The target is 4a-hydroxytetrahydrobiopterin dehydratase from Pseudomonadota.

Target sequence: MADLPPEGWQLQQKPLMLTRRFNFPGYAQTRKFLDDLAVLSERDGCYPDLNFGKTHVSVTIAAAGAELSAAESDFAAAANQLAGKIE

Starting minibinder: GSSSESSYEVTVEFGGVKKTLLVDPDAEYARFVSDVDGQKILVEIDLKKKKVTIDSSSKVEPEEFSIKRIQ

Predicted structure:
Amino acid sequence: MADLPPEGWQLQQKPLMLTRRFNFPGYAQTRKFLDDLAVLSERDGCYPDLNFGKTHVSVTIAAAGAELSAAESDFAAAANQLAGKIE
Amino acid sequence: GSSSESSYEVTVEFGGVKKTLLVDPDAEYARFVSDVDGQKILVEIDLKKKKVTIDSSSKVEPEEFSIKRIQ
């Protein structure tokens, strides 16, 4: 269990990053998630790359340094919590 | 949406900075934040219209934009 990414996230090497695609039933839920992520980013100072459509958001958290930080992993876990509350 | 293609690579140049990101084949928009001259700049991309919008409070304009499929 050590060194595993937060549940549902993929860990990519070279470049080092966490990625996850979130799916939602409709545009309202997708928009809510995007808005909640923006709030989380401002709170934590972590700004992932996003790509999205009407019912999905793909989130990419690139490591700022040579290793993923606790802050980056915590952001990924917090994003999971936000998505879980929207359903 | 899924397809037999896996991802696209999008590159934007602005303010002397080059940003490359991967997007899903069914993505309609992309969004990221970059630092330019100590200022955080929100960049949004309409992938269907191939249009880049940069935070209007900045003086940074896009210099180059491209999309290429990785597979």

All structures and binding changes described here are computed predictions, not laboratory measurements.

## Round 1

Problem: Binder K19 forms a salt bridge with target D49, and binder A30 rests against target N51. What does K19R/A30L do?

Solution: The pair is predicted to be neutral, so the starting design remains the running best. R19 keeps the bridge and L30 still meets target N51. Binder L21 gains contact with target D49 while binder R31 loses target F52, perhaps an even trade.

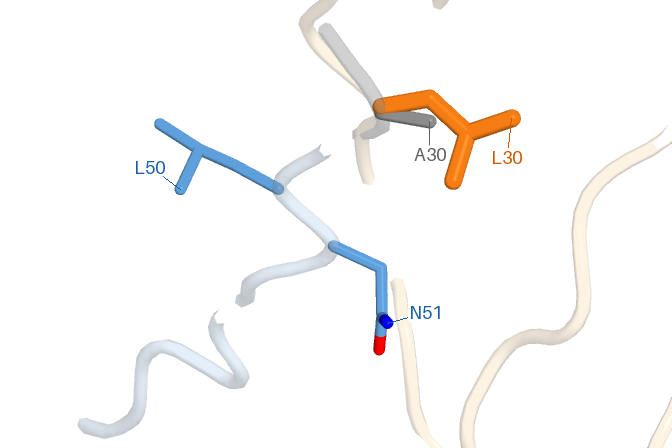
A30L beside target L50 and N51, with the old side chain gray, the new one orange and target residues blue. Dashes in these pictures mark polar contacts in a single prediction; some don't hold up in repeat predictions, and the text doesn't count them.

## Round 2

Problem: Binder A27 touches target N51. Binder E28 pairs its backbone with target F52, lies against G53 and forms a salt bridge with K54. How does A27L/E28Q fare?

Solution: The predicted effect is strongly negative, and no reliable binding arrangement emerges. Leucine may crowd the loop, and glutamine lacks the charge that attracts target K54. Either could be responsible.

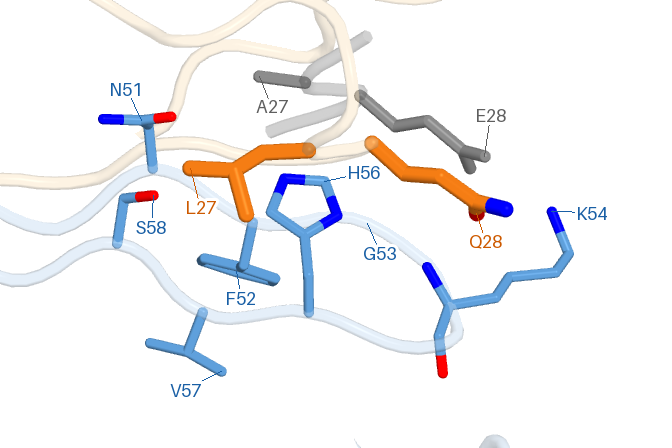
A27L/E28Q overlaid on the earlier pose, near target N51, F52, G53 and K54.

## Round 3

Problem: Binder S3 and S56 sit in loops, with no lasting target contact. What follows from S3P/S56Y?

Solution: It is predicted to be beneficial and becomes the running best. Neither new residue holds the target, and binder F32 loses its contact with target D49, so the contacts do not explain the gain.

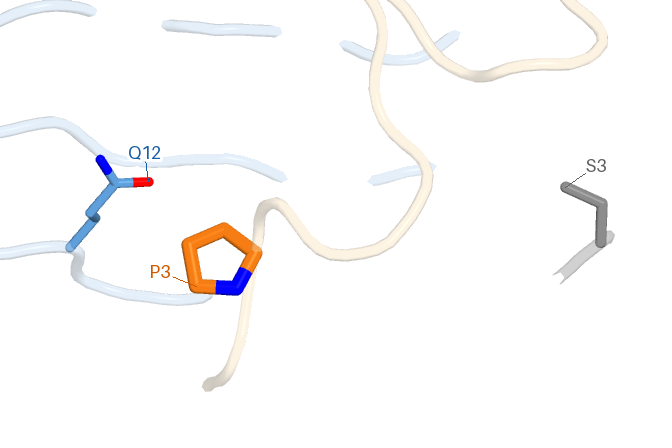
S3P near target Q12, with the old binder overlaid on the new pose.

## Round 4

Problem: In the running best, strand residue L21 leans on target D49, and E28 engages target F52, G53 and K54. What happens with L21F/E28A?

Solution: A large deleterious effect is predicted. F21 makes no stable contact, and A28 keeps only the backbone pairing. The salt bridges to target K54, D49 and R21 all vanish, and binder R31 approaches the target's own R31. Lost attraction and new repulsion probably both contribute.

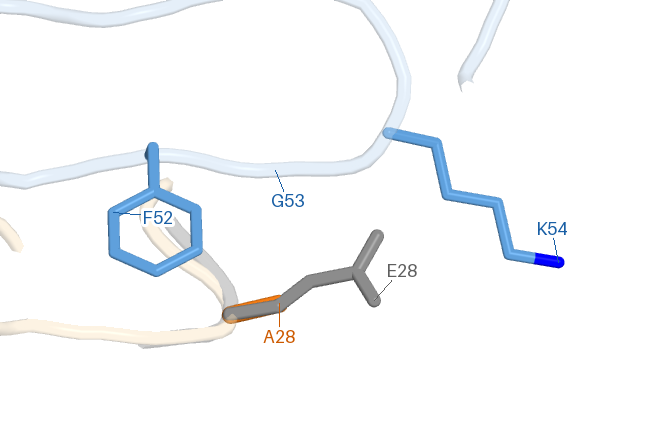
E28A beside target F52, G53 and K54.

## Round 5

Problem: Binder loop residue D24 forms a salt bridge with target R21 and hydrogen bonds with N51 and S58. Binder K40 lies against target Y47. What comes of D24T/K40I?

Solution: The predicted effect is sharply negative, leaving the binder's placement uncertain. Both new side chains branch close to the backbone and may fit poorly, but their effects cannot be separated.

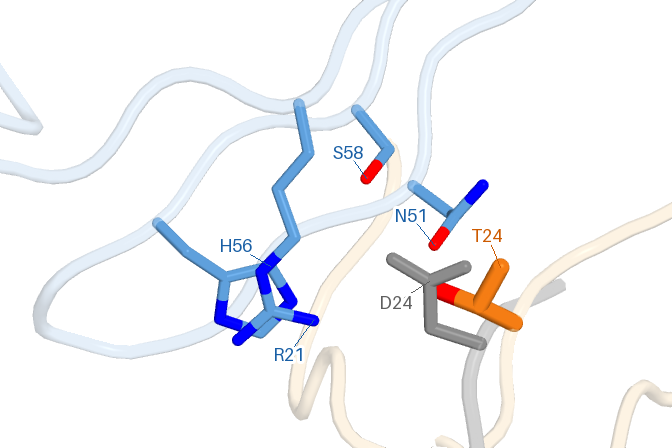
D24T overlaid on the earlier pose, among target R21, N51, H56 and S58.

## Round 6

Problem: Binder L22 makes a backbone hydrogen bond to target N51, and binder E44 grazes target F52. How does L22S/E44P compare?

Solution: It is predicted to be deleterious. S22 retains the bond, while P44 has no persistent contact. Proline lacks a backbone NH and may disturb its strand, so the cost could lie in the binder's fold.

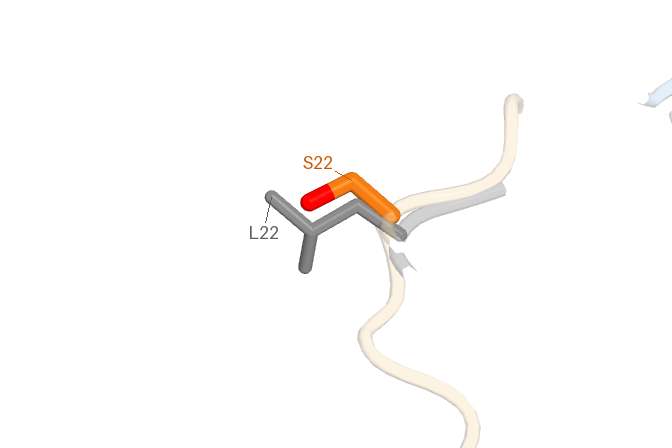
L22S, with no target residue close enough to draw.

## Round 7

Problem: Binder L22 bonds to target N51 through its backbone. Binder Y29 pairs backbones with target F52 and also packs against it. What does L22F/Y29D do?

Solution: The predicted effect is strongly negative, with no dependable complex. A charged aspartate is probably a poor neighbor for the nonpolar ring of target F52, though binder F22 may share the blame.

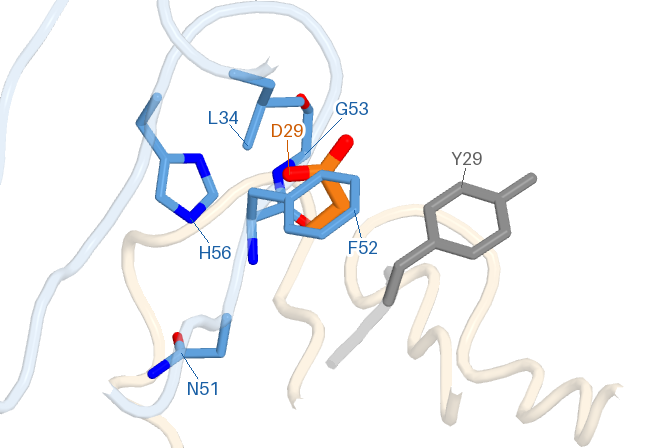
Y29D overlaid on the earlier pose, near target L34, N51 and F52.

## Round 8

Problem: Binder loop residue S6 has no regular target partner, whereas binder D24 engages target R21, N51 and S58. What results from S6L/D24S?

Solution: The predicted effect is positive, and this variant becomes the running best. L6 packs against target T19. S24 gives up target R21 and S58 but keeps the backbone bond to N51 and adds a second hydrogen bond there. Binder S4 now touches target R21, and binder D26 reaches target H56. The broader contact plausibly outweighs the lost salt bridge, though neither substitution can be credited alone.

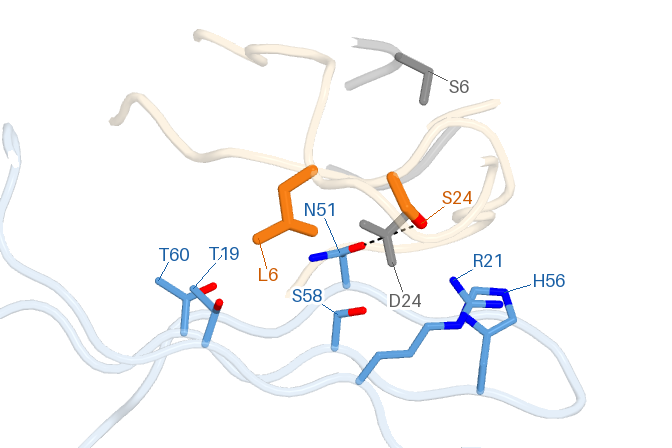
S6L/D24S with target T19, R21, N51, H56 and S58.

## Round 9

Problem: Binder L21 now only brushes target D49 and L50, and binder A27 sits against target N51. How does L21W/A27Q fare?

Solution: It is predicted to be highly deleterious, and no convincing pose is found. Both substitutions add bulk, which may keep the binder from lying close to the target strand.

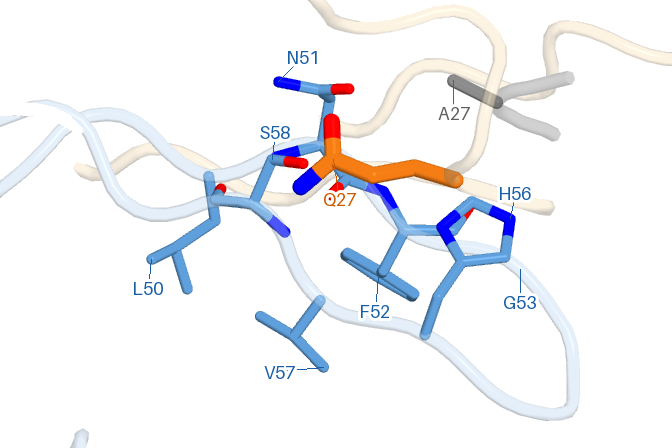
A27Q overlaid on the earlier pose, near target N51, F52 and H56.

## Round 10

Problem: Binder D26 forms a salt bridge with target R21, and both touches H56 and bonds to it through the backbone. Binder A27 contacts target N51. What about D26Y/A27V?

Solution: The predicted effect is heavily negative, and the binding mode becomes uncertain. Tyrosine cannot supply the salt bridge, and even valine may be too large at position 27.

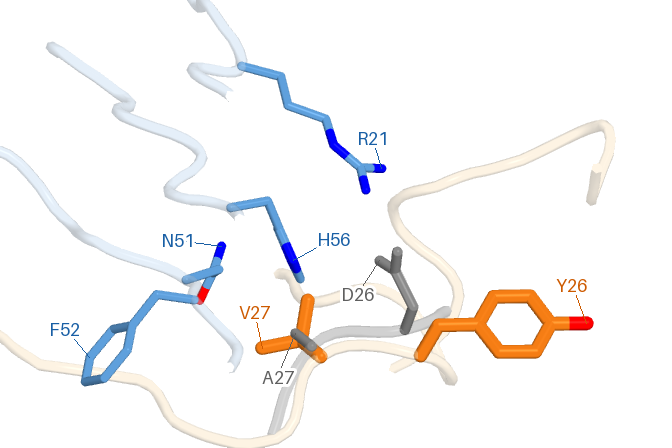
D26Y/A27V near target R21, N51, F52 and H56.

## Round 11

Problem: Binder S4 touches target R21, and binder K40 touches target Y47. What does S4Y/K40F change?

Solution: It is predicted to be neutral, and the running best stays. Each ring keeps its predecessor's partner, while binder D26 loses its backbone bond to target H56. Position 40 apparently needs no positive charge to meet the target's tyrosine.

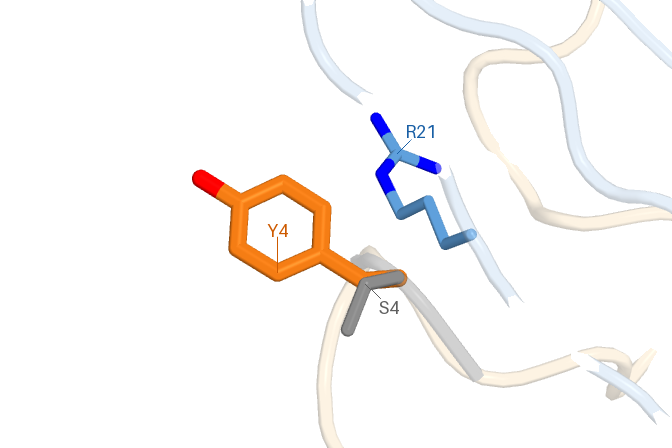
S4Y beside target R21.

## Round 12

Problem: Binder L21 skims target D49 and L50, and binder Y29 meets target F52 by backbone pairing and packing. What follows from L21F/Y29V?

Solution: A large negative effect is predicted, without a trustworthy pose. Valine may cover target F52 too sparsely, but L21F also appeared in round 4 and is equally suspect.

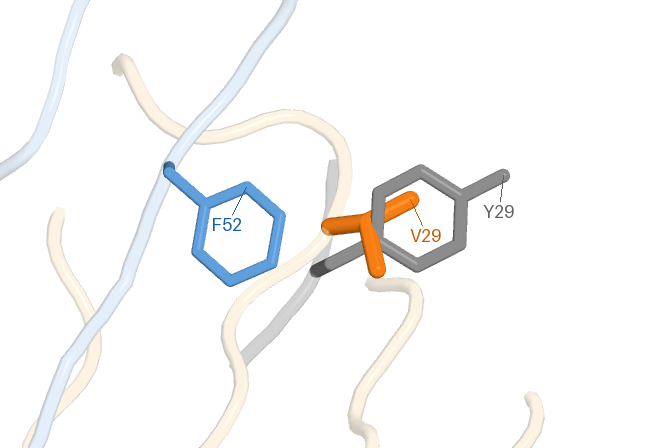
Y29V overlaid on the earlier pose, beside target F52.

## Round 13

Problem: Binder A30 rests on target N51, and binder E44 lightly touches target F52. How does A30K/E44R compare?

Solution: It is predicted to be strongly deleterious. R44 has no lasting contact. K30 forms a salt bridge with target D49 and binder R31 bonds to the backbone of target L34, but binder K19 loses D49, and binder L22 and V23 lose target N51. The new lysine may displace an existing partner and shift the interface.

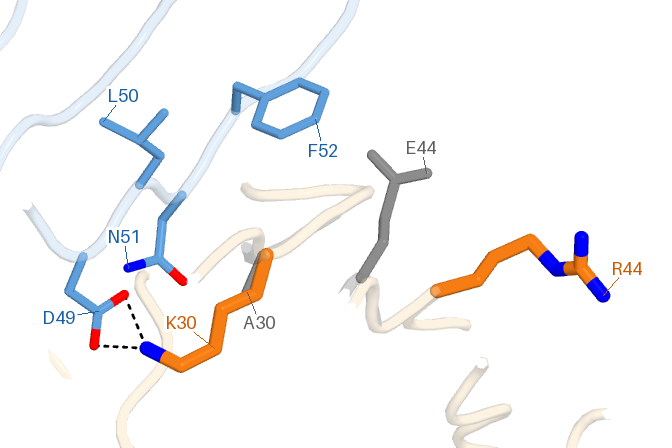
A30K/E44R near target D49, L50, N51 and F52.

## Round 14

Problem: Binder L6 packs against target T19, and binder Y29 pairs with and leans on target F52. What does L6F/Y29I do?

Solution: The predicted effect is negative. I29 keeps both kinds of contact, but F6 no longer holds target T19, a possible source of the decline. Binder D26 trades its backbone bond to target H56 for another hydrogen bond there.

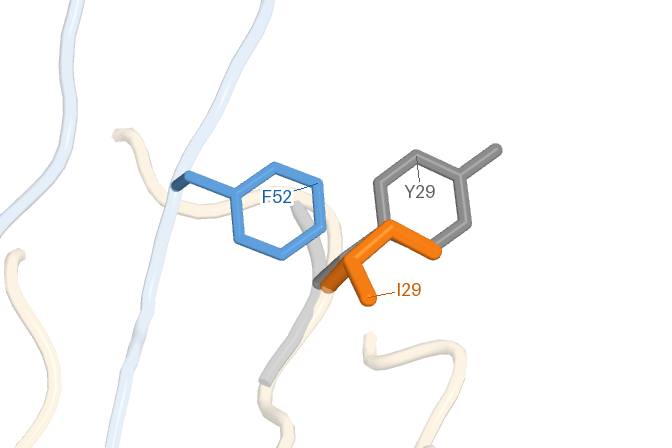
Y29I beside target F52.

## Round 15

Problem: Binder L6 and A30 lie against target T19 and N51, respectively. What happens with L6E/A30V?

Solution: This pair is predicted to be deleterious. E6 loses target T19, and V30 only grazes target L50, N51 and F52. Binder S4 leaves target R21, and binder D26 loses its backbone bond to target H56. Since leucine was tolerated at position 30, size alone seems an unlikely cause; a loosened N-terminal loop is more plausible.

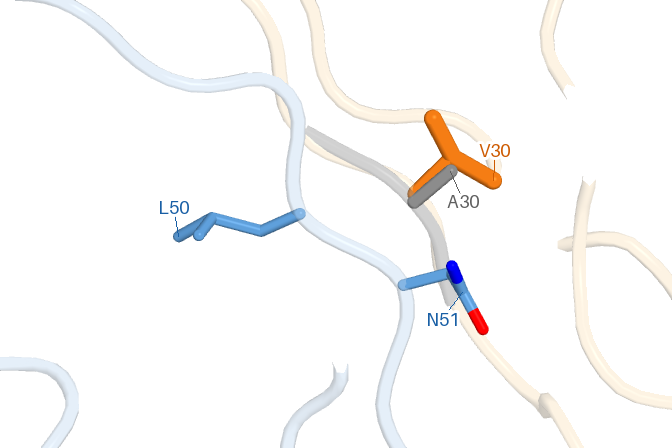
A30V beside target L50 and N51.

## Round 16

Problem: Binder Y29 pairs and packs with target F52, while binder K40 contacts target Y47. How does Y29V/K40W fare?

Solution: The predicted effect is severely negative, with no credible placement. Phenylalanine was tolerated at position 40 and Y29V recurs from round 12, which points toward the valine without clearing the larger tryptophan.

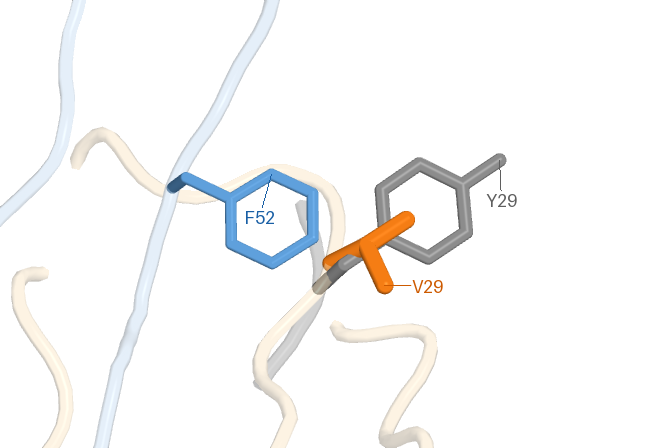
Y29V overlaid on the earlier pose, next to target F52.

## Round 17

Problem: Binder A27 touches target N51, and binder K40 touches target Y47. What results from A27M/K40A?

Solution: It is predicted to be highly deleterious, and the pose is unresolved. Methionine may crowd the loop, while alanine may be too short to reach target Y47.

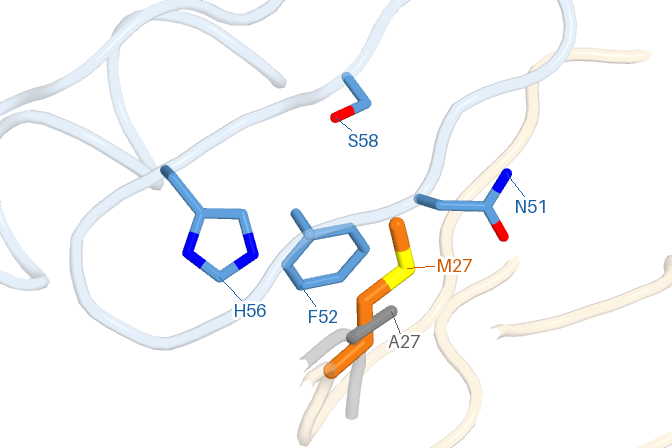
A27M near target N51, F52, H56 and S58.

## What the predictions favor

The best design comes from round 8 and carries S3P/S6L/D24S/S56Y. It is predicted to bind far better than the start, with a confidently modelled interface.

Final sequence: GSPSELSYEVTVEFGGVKKTLLVSPDAEYARFVSDVDGQKILVEIDLKKKKVTIDYSSKVEPEEFSIKRIQ

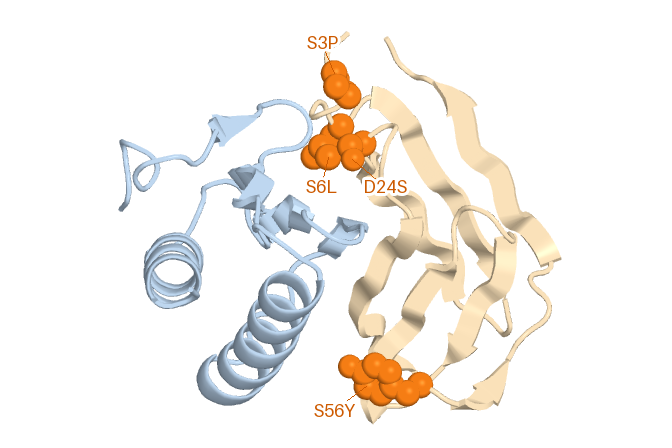
The final complex, with the target pale blue, the binder pale orange and the changed side chains as orange spheres.

The predictions favor a binder strand that pairs with target L50 and F52 through positions 28, 29 and 31, with tyrosine at 29 covering F52. Around target N51, they favor the backbone bond from binder 22, valine at 23, serine at 24 and alanine at 27. Position 30 takes alanine and tolerates leucine.

Complementary charges flank this core: binder K19 (or arginine) meets target D49, binder D26 meets target R21, and binder E28 meets target K54. At the edges, leucine at binder position 6 suits target T19, while valine at 33 and lysine or phenylalanine at 40 suit target Y47.

The predictions disfavor enlarging binder A27, placing aromatics at 21, replacing L6 or Y29, removing the acids at 26 and 28, and putting lysine at 30. Because substitutions always came in pairs, these warnings are inferences, firmest at 27 and 29, where every replacement tried accompanies a predicted loss.